Interviewer: The target is a NifX family iron-molybdenum cluster-binding protein from Thermoproteus: MELGITASADGYVFPGHFAHADKFYIYEYDGRGVRLVEVRENPLSRASDLDTEGHAHVGPRAHGVAKYSWLRENALPDVEVIIATAACQTSVDYFTSEGVRVLFTDPAPINMLEKYMGENAEELNRVLGYAD

The starting antibody Fv is: VH: DVQLQESGPSLVKPSQTLSLTCSVTGDPDFFGTWSWIRKFPGNRLEYMGYVFYNGFTYYNPSLKSRISITRDTSKNQYYLDLNSVTTEDTATYYCANFTGNYWGQGTLVTVSA VL: DIVLTQSPATLSVTPGNSVSLSCRASQSIGDVLHWYQQKSHESPRLLIKYASERASGIPSRFRGRGRGTRFRLSINSVETEDFGMYFCQQSLQRPPTFGGGTKLEIK

Folding the sequences together gives this model.
């Protein structure tokens, strides 16, 4: 099971809506612990500012479902669970419809969250509905 | 349905430690985080700090090493200790969850000789 | 620390009229800006989270807008229970910080 944790550049969980996070930390969860696989730059964090020069806006500027579909395809194609501080209802509805769960956490250091998930895997399995 | 209630002294002398308790009723979130916030005379609000779901803490640098936030999960309580208080620490003290959905009623603490 | 500047400091309004409250951040905070109401002798009440999302149970006459450094809270057709203090608060950067507040009072 692959988990995506939204992140600020300073290594904390991103305190805003996950689509605007600086980075995504990608973990493999095996029901007993997590292993960091990759840290991805979020293309929407850089390209979400409007270019006043008149760029065509298909990717990061897309609104609603198209924005979240683009994000899934380009940043999170392998992610089954998103762990974030906030998400709007449109994003939750979209990802849920695609079989991706959205779990909410407060902004903590990501290494602390990693340790907490490993130390509490039995309870996390119940929360995730994890089965081997 | 989470409810929070602050308790502790209403009067503390300068240089002493202010100690408050937040009692929580209701189901804790797996990722829950609990905060202390204070409101000074003149309506200025300050985030003092918070304790994360695994017991780790964040403290506002303005309070330096004077602040300690701890918890007792068996009692559903968390605690604020503020050392070496002065009259500038006179405020109404609130506990709240980090997202601000649930607040205690607040307790006025006066620091006076 | 991120400074939030609220204006006006006091806003007098006749019930039934609409108002708009301003909050300005010293640097961009994206949409990570929340609005609280506090009536006399009560605890703060979350109204709006993430600039525009009403908290649970908040009437639709409360609307938030903004992104970056400029944010507004609108109250359409102010009711008598709406009088009190309003605070903006950011949680993008640590420490979280509050604005100085706007007092909404009866004209």
């Amino acid at each position: 099971m692959e988990l995506g944790i939204t992140a600020s550049a300073d290594g904390y969980v991103f305190p805003g809506h996950f689509a605007h996070a600086d980075k995504f930390y990608i973990y493999e969860y095996d029901g007993r612990g997590v292993r960091l696989v990759e840290v991805r730059e979020n293309p929407l964090s850089r390209a979400s500012d409007l270019d006043t020069e008149g760029h065509a806006h298909v990717g990061p500027r897309a609104h609603g479902v198209a924005k979240y579909s683009w994000l899934r395809e380009n940043a999170l194609p392998d992610v089954e669970v998103i762990i974030a501080t906030a998400a709007c209802q449109t994003s939750v509805d979209y990802f849920t419809s695609e079989g991706v769960r959205v779990l909410f956490t407060d902004p903590a250091p990501i290494n602390m969250l990693e340790k907490y998930m490993g130390e509490n895997a039995e309870e996390l399995n119940r929360v995730l509905g994890y089965a081997d | 349905d989470v409810q929070l209630q602050e308790s502790g002294p209403s009067l503390v002398k300068p240089s002493q430690t202010l100690s408050l308790t937040c009692s929580v009723t209701g189901d804790p979130d797996f990722f829950g985080t609990w905060s202390w916030i204070r409101k000074f005379p003149g309506n200025r609000l300050e985030y003092m700090g918070y304790v994360f779901y695994n017991g780790f803490t964040y403290y506002n640098p303005s309070l330096k090493s004077r602040i300690s936030i701890t918890r007792d999960t068996s009692k559903n309580q968390y605690y604020l200790d503020l050392n070496s208080v002065t009259t500038e620490d006179t405020a109404t003290y609130y506990c709240a969850n980090f997202t601000g959905n649930y607040w205690g009623q607040g307790t006025l603490v006066t620091v006076s000789a | 620390d991120i400074v939030l500047t609220q204006s006006p400091a006091t806003l007098s309004v006749t019930p039934g009229n609409s108002v708009s409250l301003s909050c300005r951040a010293s640097q961009s905070i994206g949409d990570v800006l929340h609005w609280y109401q506090q009536k006399s002798h009560e605890s703060p009440r979350l109204l709006i989270k993430y600039a525009s999302e009403r908290a649970s149970g908040i009437p639709s006459r409360f609307r938030g807008r903004g992104r970056g450094t400029r944010f507004r809270l609108s109250i359409n057709s102010v009711e008598t229970e709406d009088f009190g203090m309003y605070f903006c608060q950011q949680s993008l950067q640590r420490p979280p910080t509050f604005g100085g507040g706007t007092k909404l009072e009866i004209k």

Designer: Every structure and binding change here is a computational prediction, not a measurement.

Interviewer: With each chain numbered sequentially, H: for heavy, L: for light and target residues unprefixed, does L:D31->N damage the interface?

Designer: Yes, predicted binding suffers badly. L:D31, in CDR-L1, hydrogen-bonds to target H17, and with asparagine no reliable pose emerges. The two side chains are similar in size, so the lost negative charge may matter.

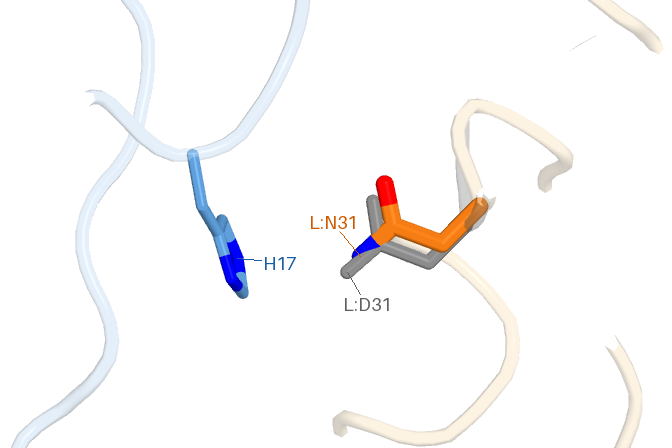
L:D31->N near target H17, with the old side chain gray, the new one orange and target residues blue. Here and below, any dashes link polar atoms that lie close in one sampled model; the description keeps to bonds found in a majority of the models.

Interviewer: True or false: H:F52->R would outperform the parent.

Designer: False, it is predicted to underperform by far. The CDR-H2 phenylalanine rests against P107, A108 and P109, while the arginine variant cannot be placed with confidence. That nonpolar loop probably accommodates a charge poorly.

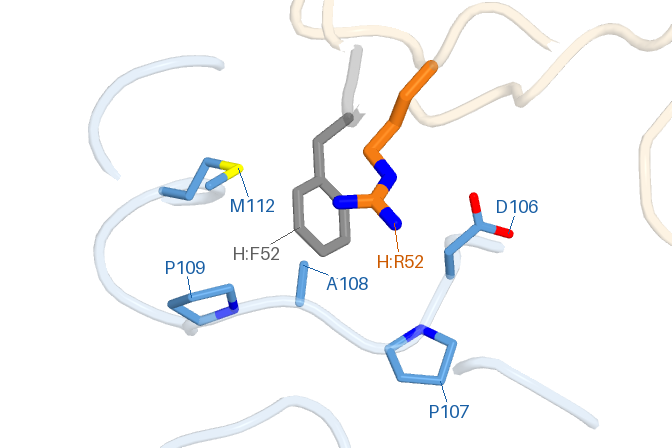
H:F52->R with target D106, P107, A108, P109 and M112.

Interviewer: After L:R94->K, does the binder attach better?

Designer: No, it is expected to attach less well. The CDR-L3 arginine lies against Y12, and lysine leaves the pose uncertain. Charge is preserved, so arginine's reach or flat guanidinium group may be what counts.

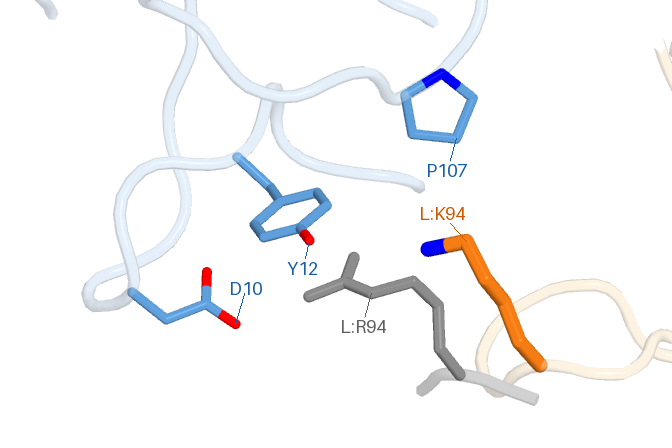
L:R94->K with target D10, Y12 and P107.

Interviewer: Does L:D31->A harm the interface?

Designer: Yes, predicted binding falls, though less than with asparagine. Alanine cannot make the side-chain hydrogen bond to H17, and again there is no dependable pose. Both replacements remove the acid, and the starting design remains the parent.

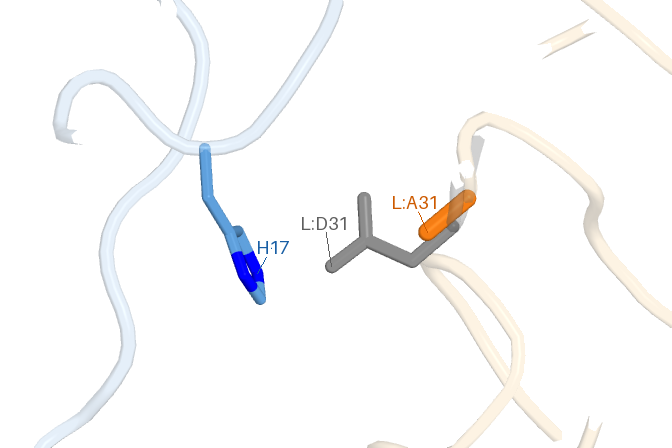
L:D31->A near target H17.

Interviewer: True or false: H:Y58->E would beat the parent.

Designer: True, by a wide predicted margin, and it becomes the parent. The CDR-H2 tyrosine has no consistent target contact, whereas glutamate hydrogen-bonds to Y12 and packs against it. H:F56 also gains contact with P109. The benefit could come from the new contacts or from removing a bulky ring.

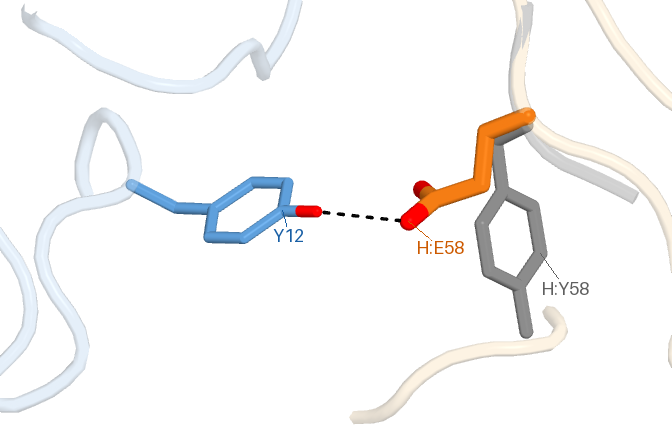
H:Y58->E beside target Y12.

Interviewer: Does H:T99->H make the binder attach better?

Designer: No, the prediction is about as before. Threonine, in CDR-H3, only grazes D106. Histidine hydrogen-bonds to it and leans on T85, while L:E53 picks up C88. Extra contacts alone evidently need not bring a gain, and threonine stays.

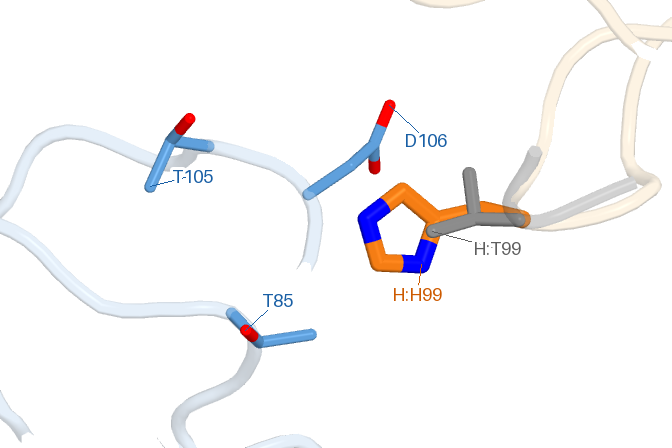
H:T99->H with target T85, T105 and D106.

Interviewer: Is H:F52->N damaging?

Designer: Yes, binding likely suffers. In this parent the phenylalanine has no stable target contact, and asparagine merely brushes A108. H:F31 gains Y116, but L:Y50 loses a hydrogen bond to the P15 backbone. The local contacts explain little, although both polar replacements fare worse, hinting that the ring helps shape the binding surface.

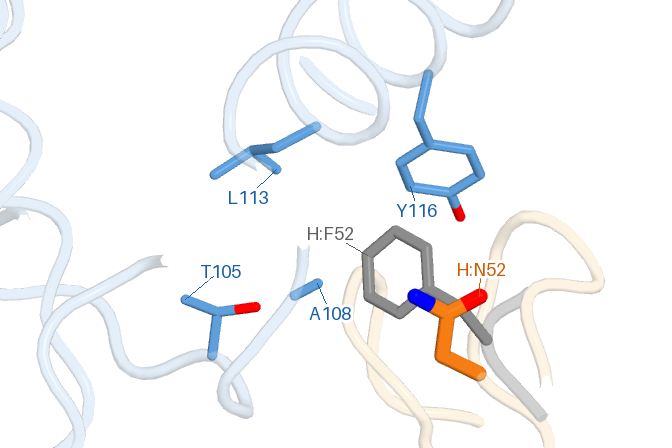
H:F52->N with target T105, A108, L113 and Y116.

Interviewer: True or false: H:T33->N would outperform the parent.

Designer: False, the two are predicted to tie. This CDR-H1 position keeps its packing and backbone hydrogen bond with D106, but trades its other bond to D106 for one to the P107 backbone. H:F31 gains a backbone bond to D106 and loses I83. It looks like an even exchange, and is not kept.

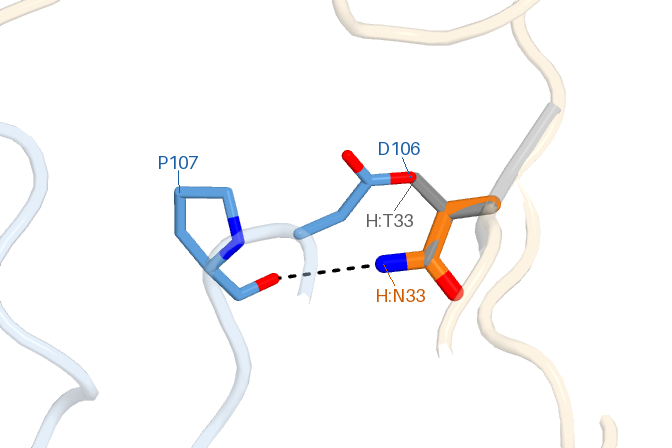
H:T33->N with target D106 and P107.

Interviewer: After H:Y50->H, is attachment stronger?

Designer: No, it is modelled as about the same. Neither residue at this CDR-H2 position touches the target consistently. H:F31 loses I83 and F104 at no apparent cost, and the parent stands.

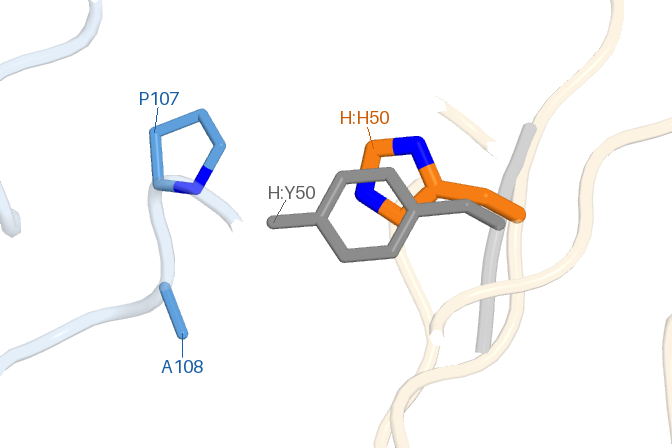
H:Y50->H with target P107 and A108.

Interviewer: Does H:T99->R damage the interface?

Designer: No, it likely benefits binding, and is carried forward. Where threonine hardly reaches D106, arginine forms a salt bridge with it and hydrogen-bonds to the backbones of T85 and T105. L:Y50 loses its bond to P15. Since histidine only tied, a long, reliably positive side chain seems to suit this acidic site.

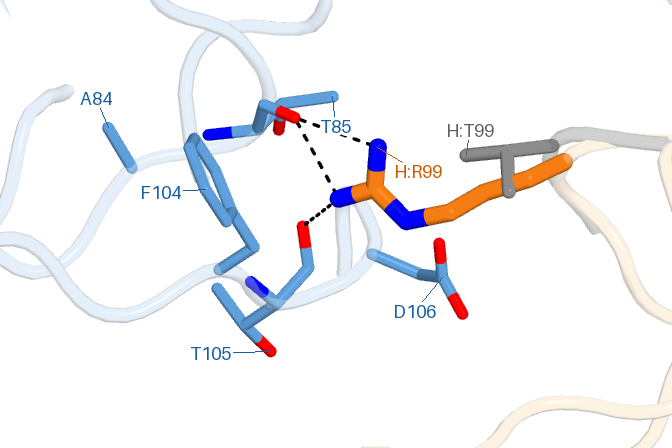
H:T99->R with target A84, T85, F104, T105 and D106.

Interviewer: True or false: H:F30->I would do better than the parent.

Designer: False, the prediction is a tie. The CDR-H1 phenylalanine spreads over the helical residues Y116, N120, E123, L124 and V127. Isoleucine keeps only the E123 contact and the backbone bond to Y116, and H:F31 loses I83. The light chain may compensate, as L:Y50 regains its P15 bond and L:L92 meets F14 and P15. The mutation is dropped.

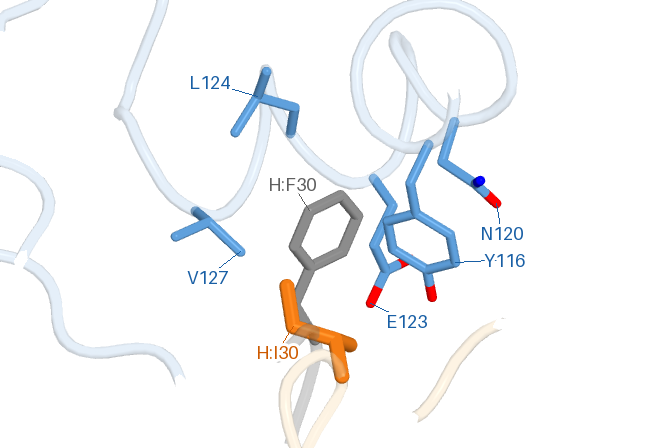
H:F30->I with target Y116, N120, E123, L124 and V127.

Interviewer: Does the binder attach better with L:R94->V?

Designer: No, less well in the prediction. In this parent, arginine forms a salt bridge with D10 as well as lying against Y12. Valine does neither, and a new contact between L:L92 and P15 does not make up for it. Lysine also lost ground, so the site appears to favor arginine specifically.

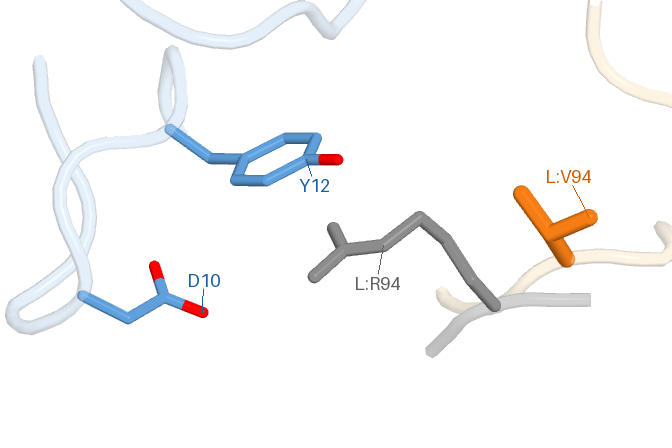
L:R94->V with target D10 and Y12.

Interviewer: Does H:F30->V hurt binding?

Designer: No, binding likely holds, though the parent stays. Valine gives up all of phenylalanine's steady contacts, while H:N54 loses Y116 and H:F31 loses I83. In return, H:F31 reaches Y116, H:R99 packs against T85 and L:Y50 bonds to P15. Two smaller residues now tie, suggesting the ring's broad contact is dispensable.

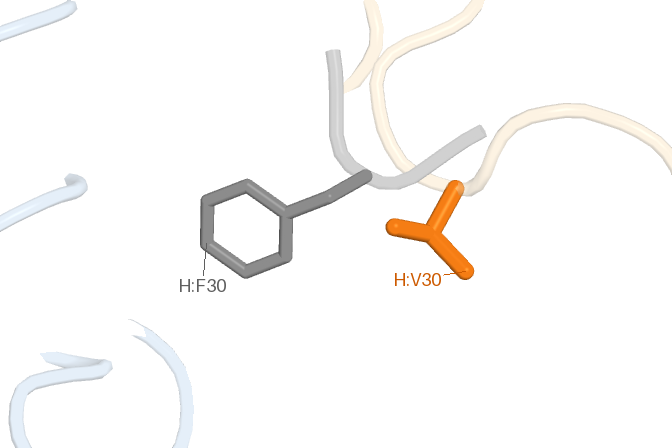
H:F30->V, with the old binder overlaid on the new pose and no target residue close enough to draw.

Interviewer: True or false: H:E58->L would outperform the parent.

Designer: False, they come out level in the model, and glutamate stays. Leucine loses the hydrogen bond to Y12 and scarcely touches it, while L:L92 gains P15 and H:F31 loses I83. So the earlier gain at this position may owe more to removing tyrosine than to that bond.

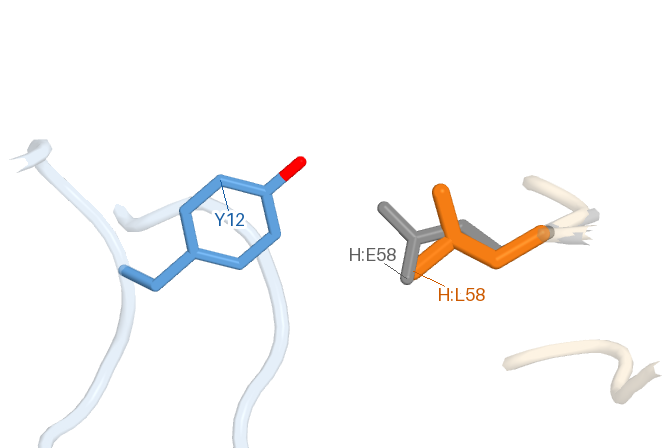
H:E58->L beside target Y12.

Interviewer: After H:F31->L, does the binder attach better?

Designer: No, about as before, by prediction. The CDR-H1 ring contacts I83, L103, F104, T105 and L113, whereas leucine touches only Y116. H:F30 also loses N120, L124 and its backbone bond to Y116. The contacts do not explain why such losses cost so little. Phenylalanine is retained.

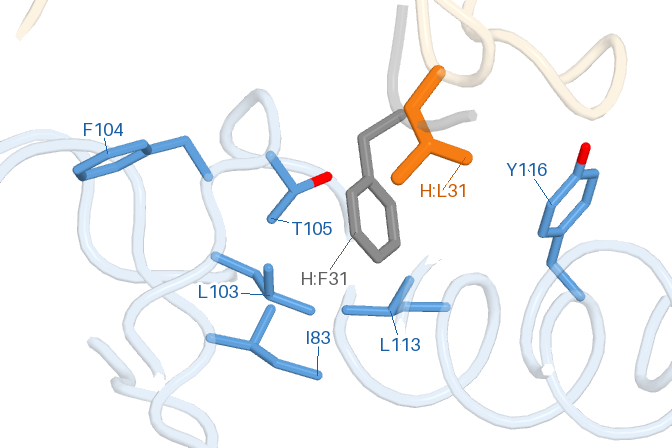
H:F31->L with target I83, L103, F104, T105, L113 and Y116.

Interviewer: Does H:R99->K damage the interface?

Designer: No, predicted binding improves, giving a new parent. Lysine keeps the D106 salt bridge and the bonds to the T85 and T105 backbones, and adds packing against T85. H:F31 loses I83, and H:T33 loses its backbone bond to D106. The compact ammonium group may fit this site better than a broad guanidinium.

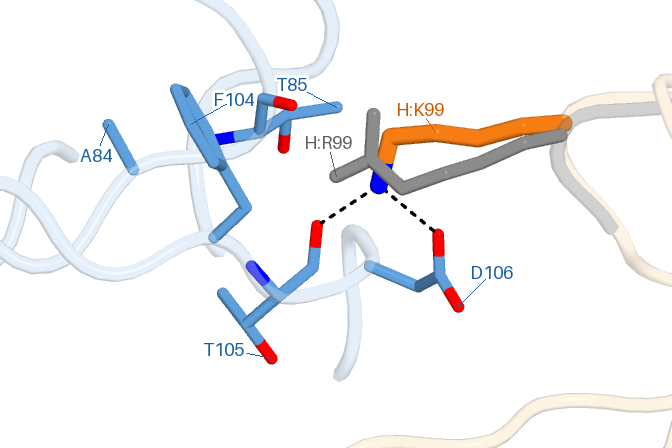
H:R99->K with target A84, T85, F104, T105 and D106.

Interviewer: True or false: L:D31->E would beat the parent.

Designer: False, a tie is predicted, so aspartate stays. Here it only skims H17 and H20, while the longer glutamate packs against H17 and hydrogen-bonds to both its side chain and backbone. Keeping the acid may matter more than those bonds, though the neutral replacements were made in an earlier parent.

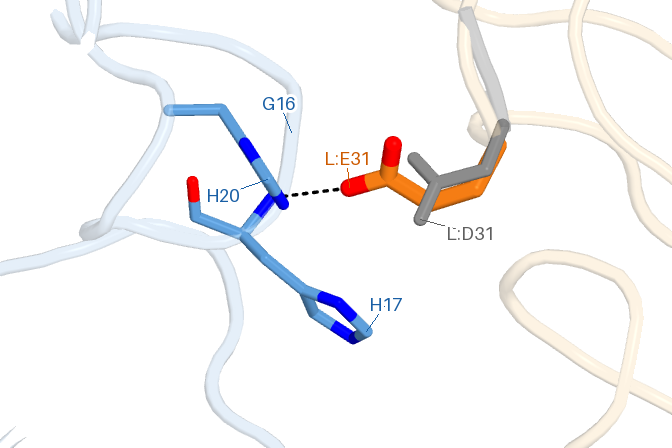
L:D31->E with target G16, H17 and H20.

Interviewer: Which design is best overall?

Designer: The one carrying H:Y58->E + H:T99->K, which has a confidently modelled interface and is predicted to bind far better than the start: VH: DVQLQESGPSLVKPSQTLSLTCSVTGDPDFFGTWSWIRKFPGNRLEYMGYVFYNGFTEYNPSLKSRISITRDTSKNQYYLDLNSVTTEDTATYYCANFKGNYWGQGTLVTVSA VL: DIVLTQSPATLSVTPGNSVSLSCRASQSIGDVLHWYQQKSHESPRLLIKYASERASGIPSRFRGRGRGTRFRLSINSVETEDFGMYFCQQSLQRPPTFGGGTKLEIK

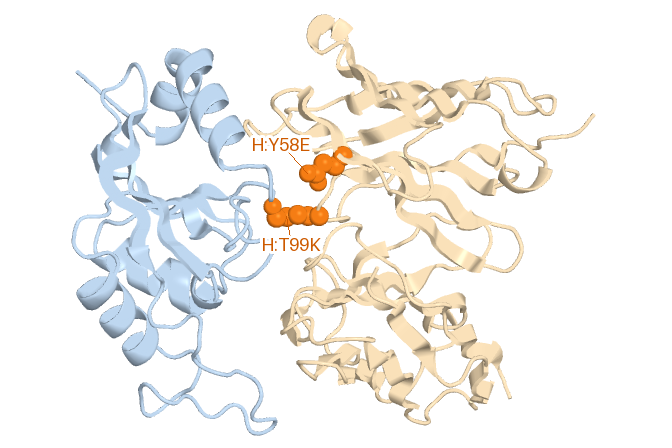
The final complex, with the target pale blue, the binder pale orange and side chains that differ from the start as orange spheres.

Interviewer: What does this target want from a binder?

Designer: The predictions favor a positive side chain at H:99, preferably lysine, to pair with D106 and reach the T85 and T105 backbones. At H:58, near Y12, they favor glutamate over tyrosine, with leucine doing about as well as glutamate. They also favor arginine at L:94 for D10 and Y12, an acid at L:31 near H17, and phenylalanine at H:52 beside P107 and A108.

H:F30 and H:F31 cover a broad surface around Y116, yet each tolerates a smaller hydrophobic residue. H:33 accepts threonine or asparagine beside D106, and H:50 accepts tyrosine or histidine. The changes to avoid, on these predictions, are arginine or asparagine at H:52, neutralizing L:D31, and replacing L:R94, even with lysine.